# A helical minibinder against a Collinsella nucleotidyltransferase domain

The target was a polymerase beta nucleotidyltransferase domain-containing protein from Collinsella. Its site combined a helical face, adjoining strands and nearby loops, with hydrophobic side chains set among charged ones. All structures and binding effects described here were computed, and none is an experimental finding.

Target sequence: MLSADELDCIRRVCLDHPYVRELYLFGSRARGTQRASSDYDFYARFDEDLMQTRVNHLKLIDELISALRQRVDLMRGEVWSSRDEGLKSEIERDGALVYDRDAQ

Starting binder, 78 residues: NKYSKEEQELFYRLLKKALDMLERYKKKLDAGKMTKERVKPAVDAIDELAELTKGVRGNEELQEALKKVQAMLKKVKS

The predicted pose of the binder on its target:
């Protein structure tokens, strides 16, 4: 699982991005099977009313990479109803909530 | 240019990251380890960045990065 320092880094980044409602960690780092060089796999639920431009998706990734010093993949919750049942199942199985805007 | 030097530097940084992301997505798509549906939000974001960057003049380095991203976008979408 993530360290307290990693969680603090994620919180600080997400506070600057008010459209981020929830952020879940999944994949190897959520399962505890990661290497030090493993990517961080995140799934986000965005507040579309506050999401001004799709470029913000890339800005969030950039800032998370800088804070965590590792590659980041970020999937969005707004496409949860998409046909990607495998992603949904993976997050439901292994996902860990690492940021919740309402709990701040 | 309607974008400041600082905004152009941000675009450049984001294009470089976008290129890395697209290269990784292409490898995973070819290996059957990723779906186009899963990457679509990121690809849409990169498309929008590319469109914004098209209008920037007088920044050769930025336009070179844009061309690489556009080429990879085509490969990922095909």
């Amino acid at each position: 699982m993530l360290s307290a320092d990693e969680l603090d880094c994620i919180r600080r980044v997400c506070l600057d991005h008010p459209y981020v409602r929830e952020l879940y960690l999944f994949g190897s780092r959520a399962r505890g099977t990661q290497r030090a060089s493993s990517d961080y796999d995140f799934y986000a639920r965005f507040d579309e009313d506050l999401m001004q431009t799709r470029v913000n998706h890339l800005k969030l990734i950039d800032e998370l990479i800088s804070a965590l010093r590792q590659r980041v993949d970020l999937m969005r919750g707004e496409v949860w109803s998409s046909r990607d049942e495998g992603l949904k199942s993976e997050i439901e199985r292994d996902g860990a909530l690492v940021y919740d805007r309402d709990a701040q | 240019n309607k974008y400041s030097k600082e905004e152009q530097e941000l675009f450049y940084r984001l294009l470089k990251k976008a290129l890395d992301m697209l290269e990784r997505y292409k490898k995973k798509l070819d290996a059957g380890k990723m779906t186009k549906e899963r990457v679509k939000p990121a690809v849409d974001a990169i498309d929008e960045l590319a469109e914004l960057t098209k209008g920037v003049r007088g920044n050769e380095e930025l336009q070179e990065a844009l061309k690489k991203v556009q080429a990879m976008l085509k490969k990922v979408k095909s």

Binder helix 1 lay along target L58, K59, I61, D62 and I65 and reached R71 and D73. Helix 2 met target T53 through L58 at one end, and M75, R76, D84 and L87 at the other. Each mutant was made from, and compared with, the best design so far, called the baseline. Mutations always refer to the binder.

## The target-facing side of binder helix 1

M21F replaced a methionine that packed on target L58 and I61. The mutation was predicted to strongly disfavor complex formation. The phenylalanine found no steady contact, although binder E37 gained a salt bridge to target R83. A rigid ring probably could not follow a surface that flexible methionine fitted.

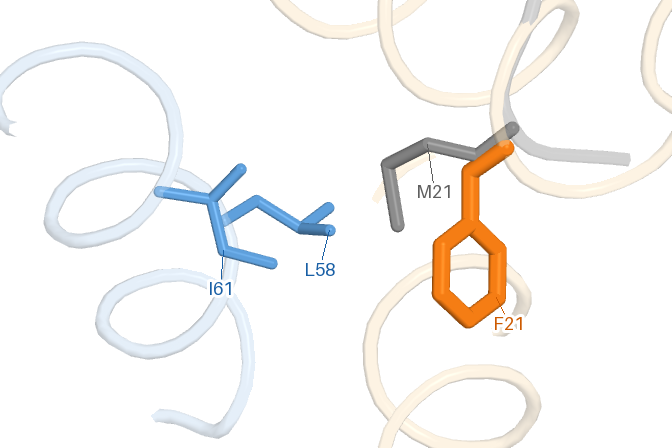
M21F near target L58 and I61, with the old side chain gray, the new one orange and target residues blue. Each close-up shows one of several predicted models, with close polar atoms joined by dashes; the text counts only contacts that most of the models share.

A18S added a hydroxyl to an alanine with no steady target contact. This mutant was a better predicted binder and became the baseline. The serine only grazed target L58, too little to explain the gain.

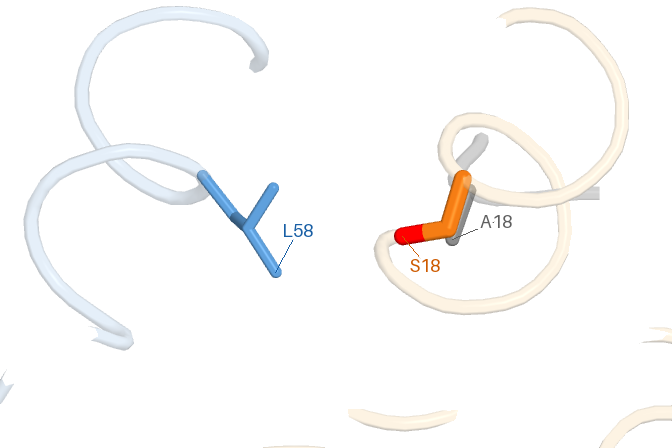
A18S beside target L58.

L14E put a carboxylate in place of a leucine that rested on target L58, K59 and D62. In the model, this form performed far worse than the baseline. No reliable binding pose emerged, plausibly because a hydrophobic contact was gone and a negative charge would have faced target D62.

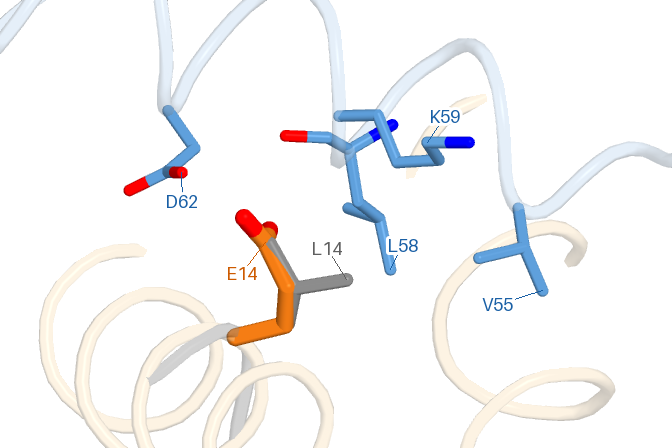
L14E laid onto the earlier pose, with target V55, L58, K59 and D62.

Y25I exchanged a tyrosine that brushed target D73 and M75 for a shorter, branched residue. It likely disfavored complex formation by a wide margin. The isoleucine made no steady contact, and binder K17 and R38 lost links to target I65 and D84, respectively. Tyrosine may have supported the interface more than its light touch suggested.

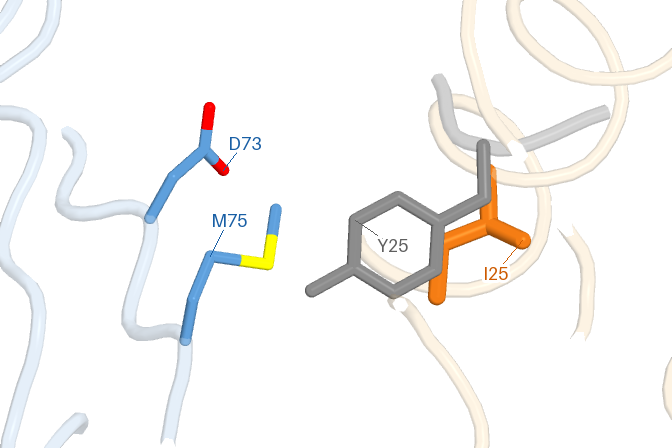
Y25I with target D73 and M75.

M21D introduced an acid where methionine met target L58 and I61. The mutant was predicted to be a far worse binder than the baseline. The aspartate lay near target D73 and the pose shifted, parting binder L14 from target K59 and D62. Repulsion probably compounded the loss of packing also seen with phenylalanine.

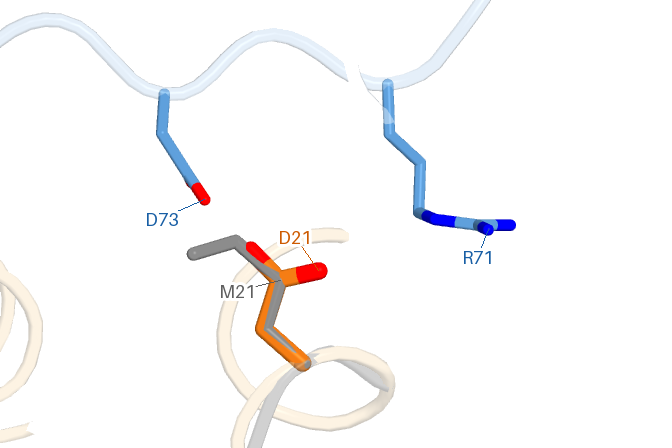
M21D with target R71 and D73, the old binder laid onto the new pose.

## Contacts across both binder helices

P41L replaced a helix 2 proline that lay against target R76. This form's computed performance fell far below the baseline's. The leucine packed on target E78 instead, and despite new polar contacts elsewhere, binder R38 lost its salt bridge to target D84. Proline's compact ring may have set the local helix geometry.

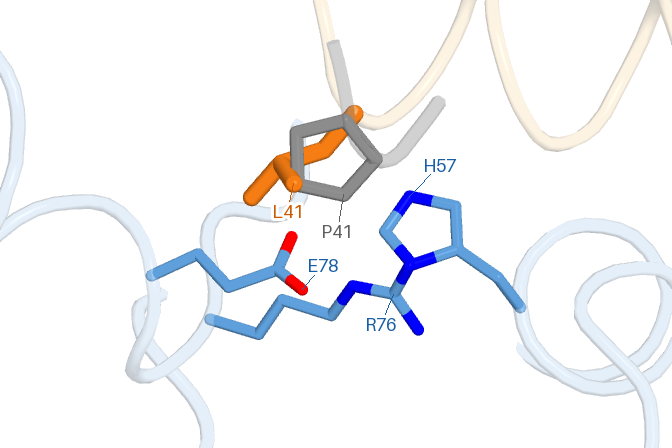
P41L among target H57, R76 and E78.

L14A trimmed the leucine touching target L58, K59 and D62 to a methyl group. Complex formation was predicted to be strongly disfavored. Again no dependable pose was found. Since alanine added no charge, losing leucine's nonpolar bulk appeared sufficient to undermine the interface.

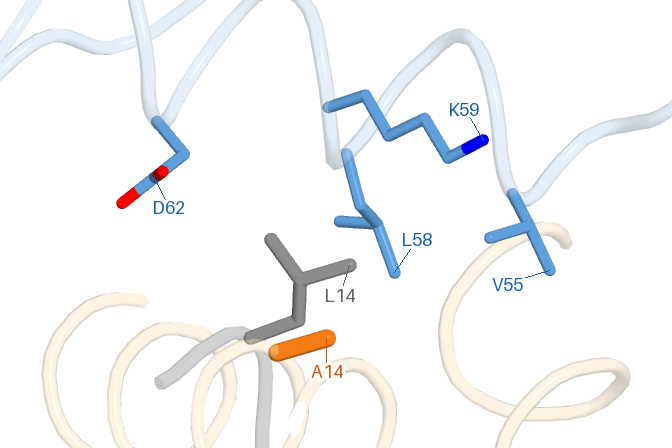
L14A with target V55, L58, K59 and D62.

K17R changed a lysine that packed on target D62 and I65 and formed a salt bridge with D62. The mutant was expected to bind better and became the baseline, retaining A18S. Arginine kept the salt bridge and the I65 contact. Its guanidinium group, able to donate several hydrogen bonds, may have engaged the carboxylate more effectively.

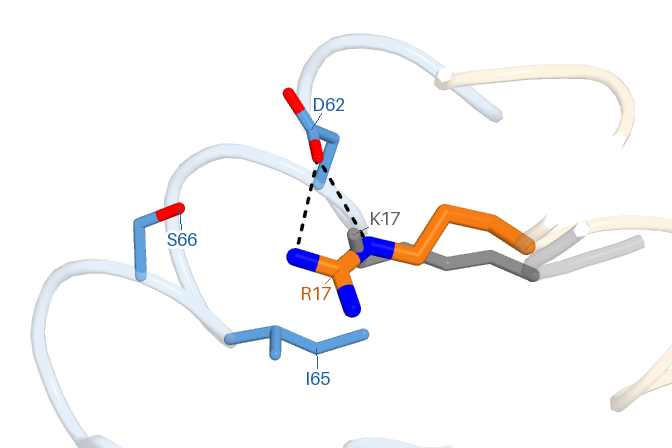
K17R with target D62, I65 and S66.

D20L removed an aspartate paired with target R71. This form was modelled as performing worse than the baseline. The leucine had no steady partner, so a salt bridge had apparently been given up for exposed hydrophobic surface.

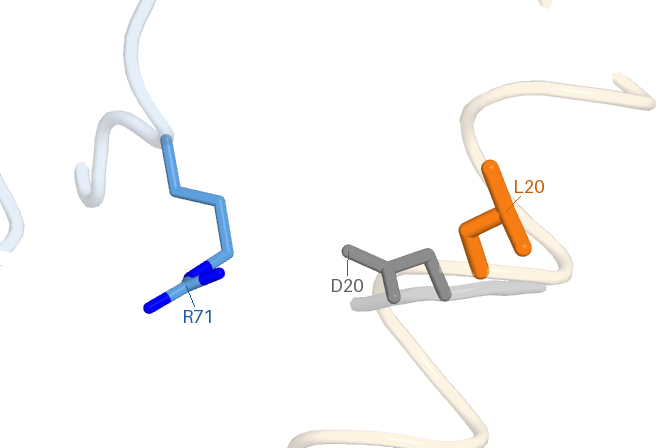
D20L opposite target R71.

## Binder helix 2 along the target helix

A42V enlarged an alanine in faint contact with target H57 and L58. It likely left complex formation about unchanged, and the baseline stayed. Valine packed on H57, while binder A45 lost its contact with that residue and binder M21 lost target L58. Gains and losses may have cancelled.

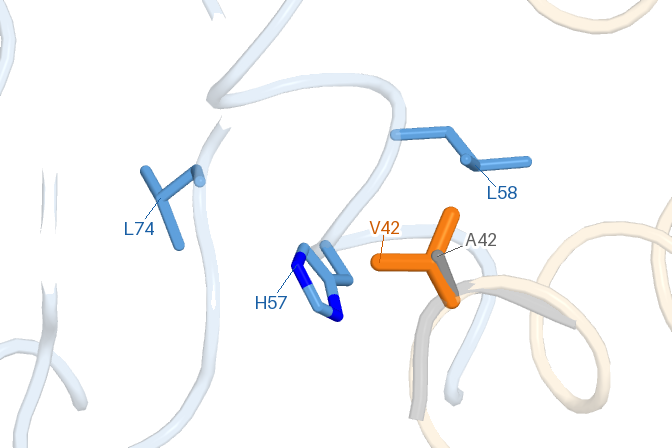
A42V near target H57, L58 and L74.

E48W replaced a glutamate that hydrogen-bonded to target T53, packed on R54 and V55, and formed a salt bridge with R54. The mutant was a far worse predicted binder. Tryptophan lay against all three residues but made neither polar bond, suggesting that packing could not substitute for the carboxylate.

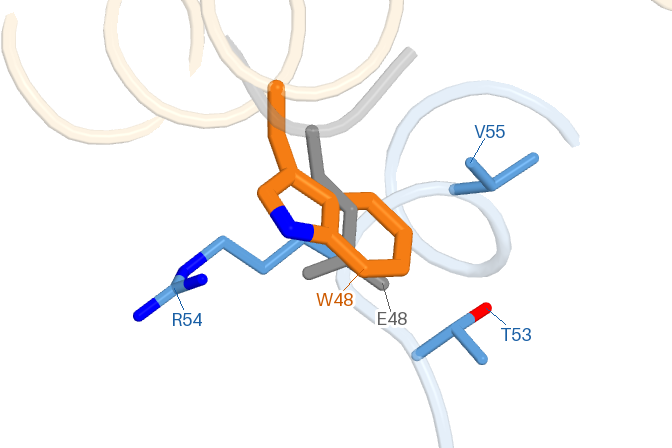
E48W with target T53, R54 and V55.

I46F put an aromatic ring where isoleucine packed on target L58. The form performed far below the baseline in the prediction. Phenylalanine still reached L58, but binder M21 no longer did. The ring may have crowded this hydrophobic cluster, although the same M21 contact had vanished in A42V without evident cost.

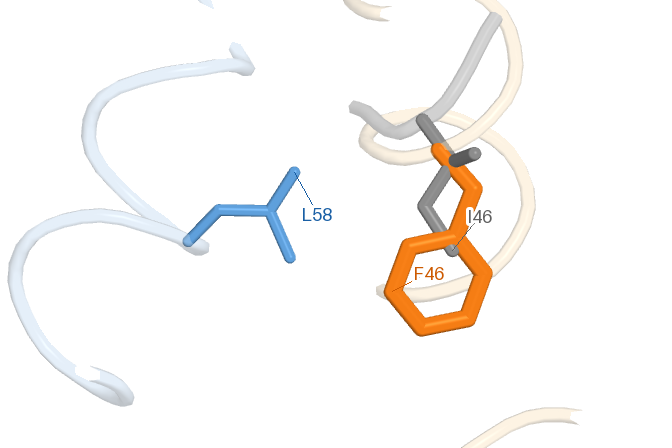
I46F against target L58.

D44N neutralized an aspartate at the fringe of target R54. The mutation was computed to disfavor complex formation heavily. Asparagine touched R54 just as lightly, while binder M21 and E48 lost packing on target L58 and V55, respectively. Weaker attraction to the arginine was a possible cause, but the contacts did not account for so large an effect.

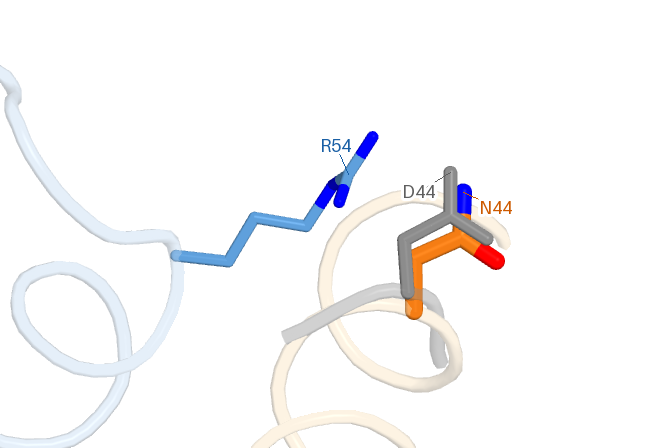
D44N beside target R54.

I46R brought a long cation to the position where isoleucine met target L58. This mutant was predicted to bind far worse than the baseline. Arginine made no steady contact and the pose moved, taking binder M21 off target L58 and I61. Together with I46F, this suggested a need for both nonpolar character and a close fit.

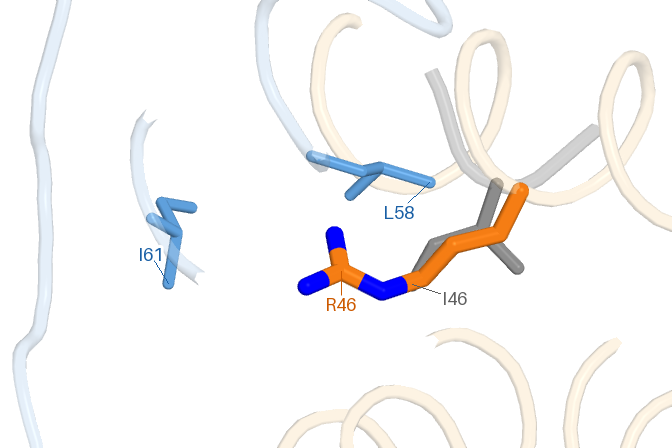
I46R with target L58 and I61.

## The binder loop and the flanking helices

R38V replaced a helix 2 arginine that packed on target M75, D84 and L87 and formed salt bridges with D84 and E90. The form was predicted to outperform the baseline and succeeded it, keeping A18S and K17R. Valine packed on target M75, V79 and L87, and binder T35, E37 and P41 gained packing on target D84, S82 and E78, respectively. A compact nonpolar residue probably suited this patch and let its neighbors settle closer, outweighing both salt bridges.

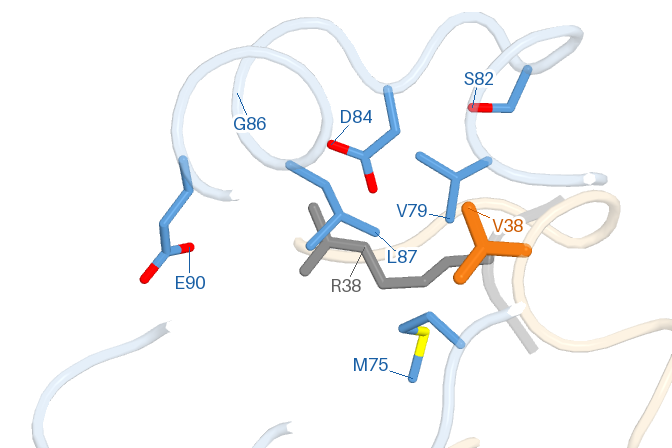
R38V among target M75, V79, S82, D84, G86, L87 and E90.

E48W was then made in this baseline, where the glutamate hydrogen-bonded to target T53 and packed on V55 but had no salt bridge to R54. It again likely disfavored complex formation strongly. Tryptophan covered T53, R54 and V55 without the hydrogen bond. The loss of that bond, or the ring's bulk, therefore explained both E48W results better than the salt bridge alone.

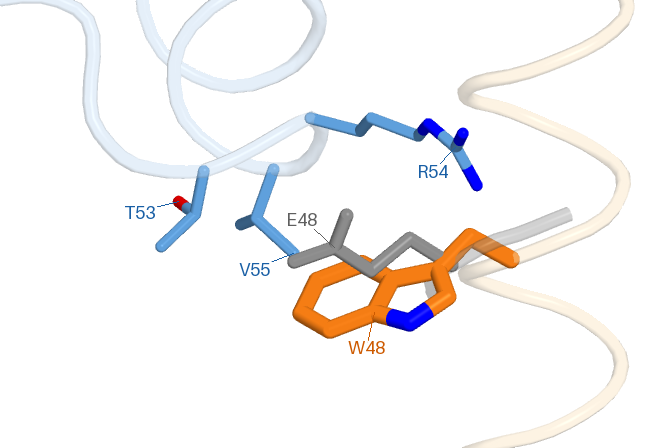
E48W in the V38 background, with target T53, R54 and V55.

M34A shortened a loop methionine that skimmed target M75 and D84. The mutant was a worse binder than the baseline in the model. Alanine kept only a faint D84 contact, and binder V38 and P41 lost target V79 and E78, respectively. Methionine may have braced the start of helix 2.

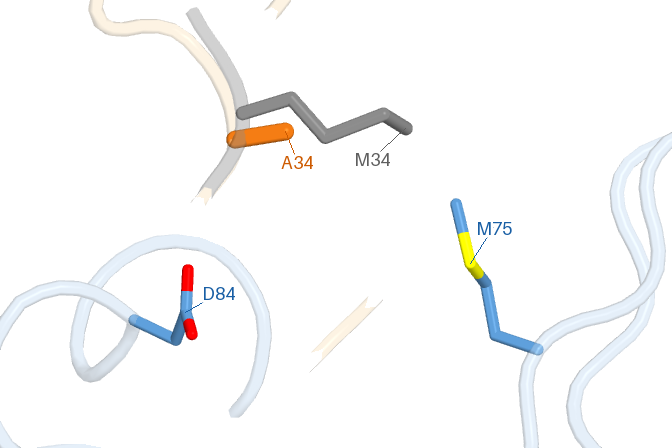
M34A with target M75 and D84.

L14F enlarged the helix 1 leucine seated on target L58, K59 and D62. This form's predicted performance was far worse than the baseline's. Phenylalanine packed on L58, I61 and D62, but the pose shifted and binder D20 lost its salt bridge to target R71. With the glutamate and alanine mutants, this implied a space closely matched to leucine.

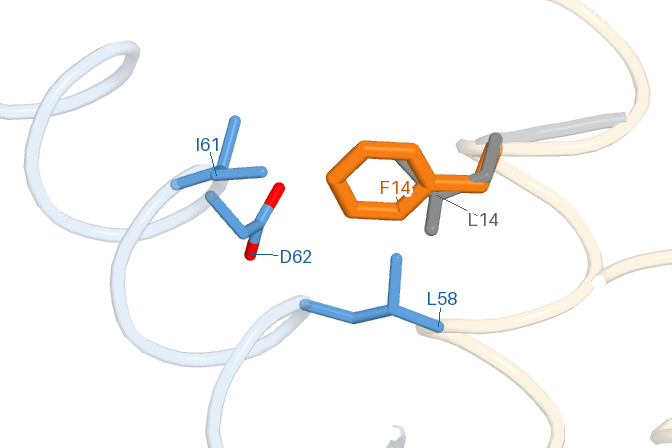
L14F with target L58, I61 and D62, the old binder laid onto the new pose.

## The interface as a whole

The best design carried K17R, A18S and R38V. It was predicted to bind far better than the starting design, with a confidently modelled interface.

Final binder: NKYSKEEQELFYRLLKRSLDMLERYKKKLDAGKMTKEVVKPAVDAIDELAELTKGVRGNEELQEALKKVQAMLKKVKS

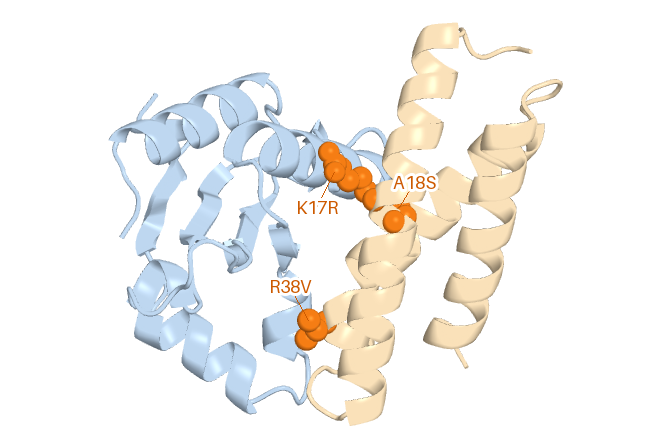
The final complex, with the target pale blue, the binder pale orange and the side chains that differ from the start as orange spheres.

The predictions favored a closely fitted, nonaromatic hydrophobic cluster around target L58, with binder L14, M21 and I46 supported by A45 and L49. At the second patch, target M75, V79 and L87, they preferred valine to arginine at binder position 38, with P41 and M34 retained nearby.

Around these patches, they favored arginine at binder position 17 for target D62, and acids at 20, 44 and 48, facing target R71, R54 and T53, respectively. Serine at 18 and tyrosine at 25 were preferred despite little direct contact, while position 42 accepted alanine or valine. The changes to avoid, by these predictions, were charges or aromatic rings at 14, 21 and 46, truncation at 14 or 34, leucine at 41, and replacement of those acids with neutral side chains.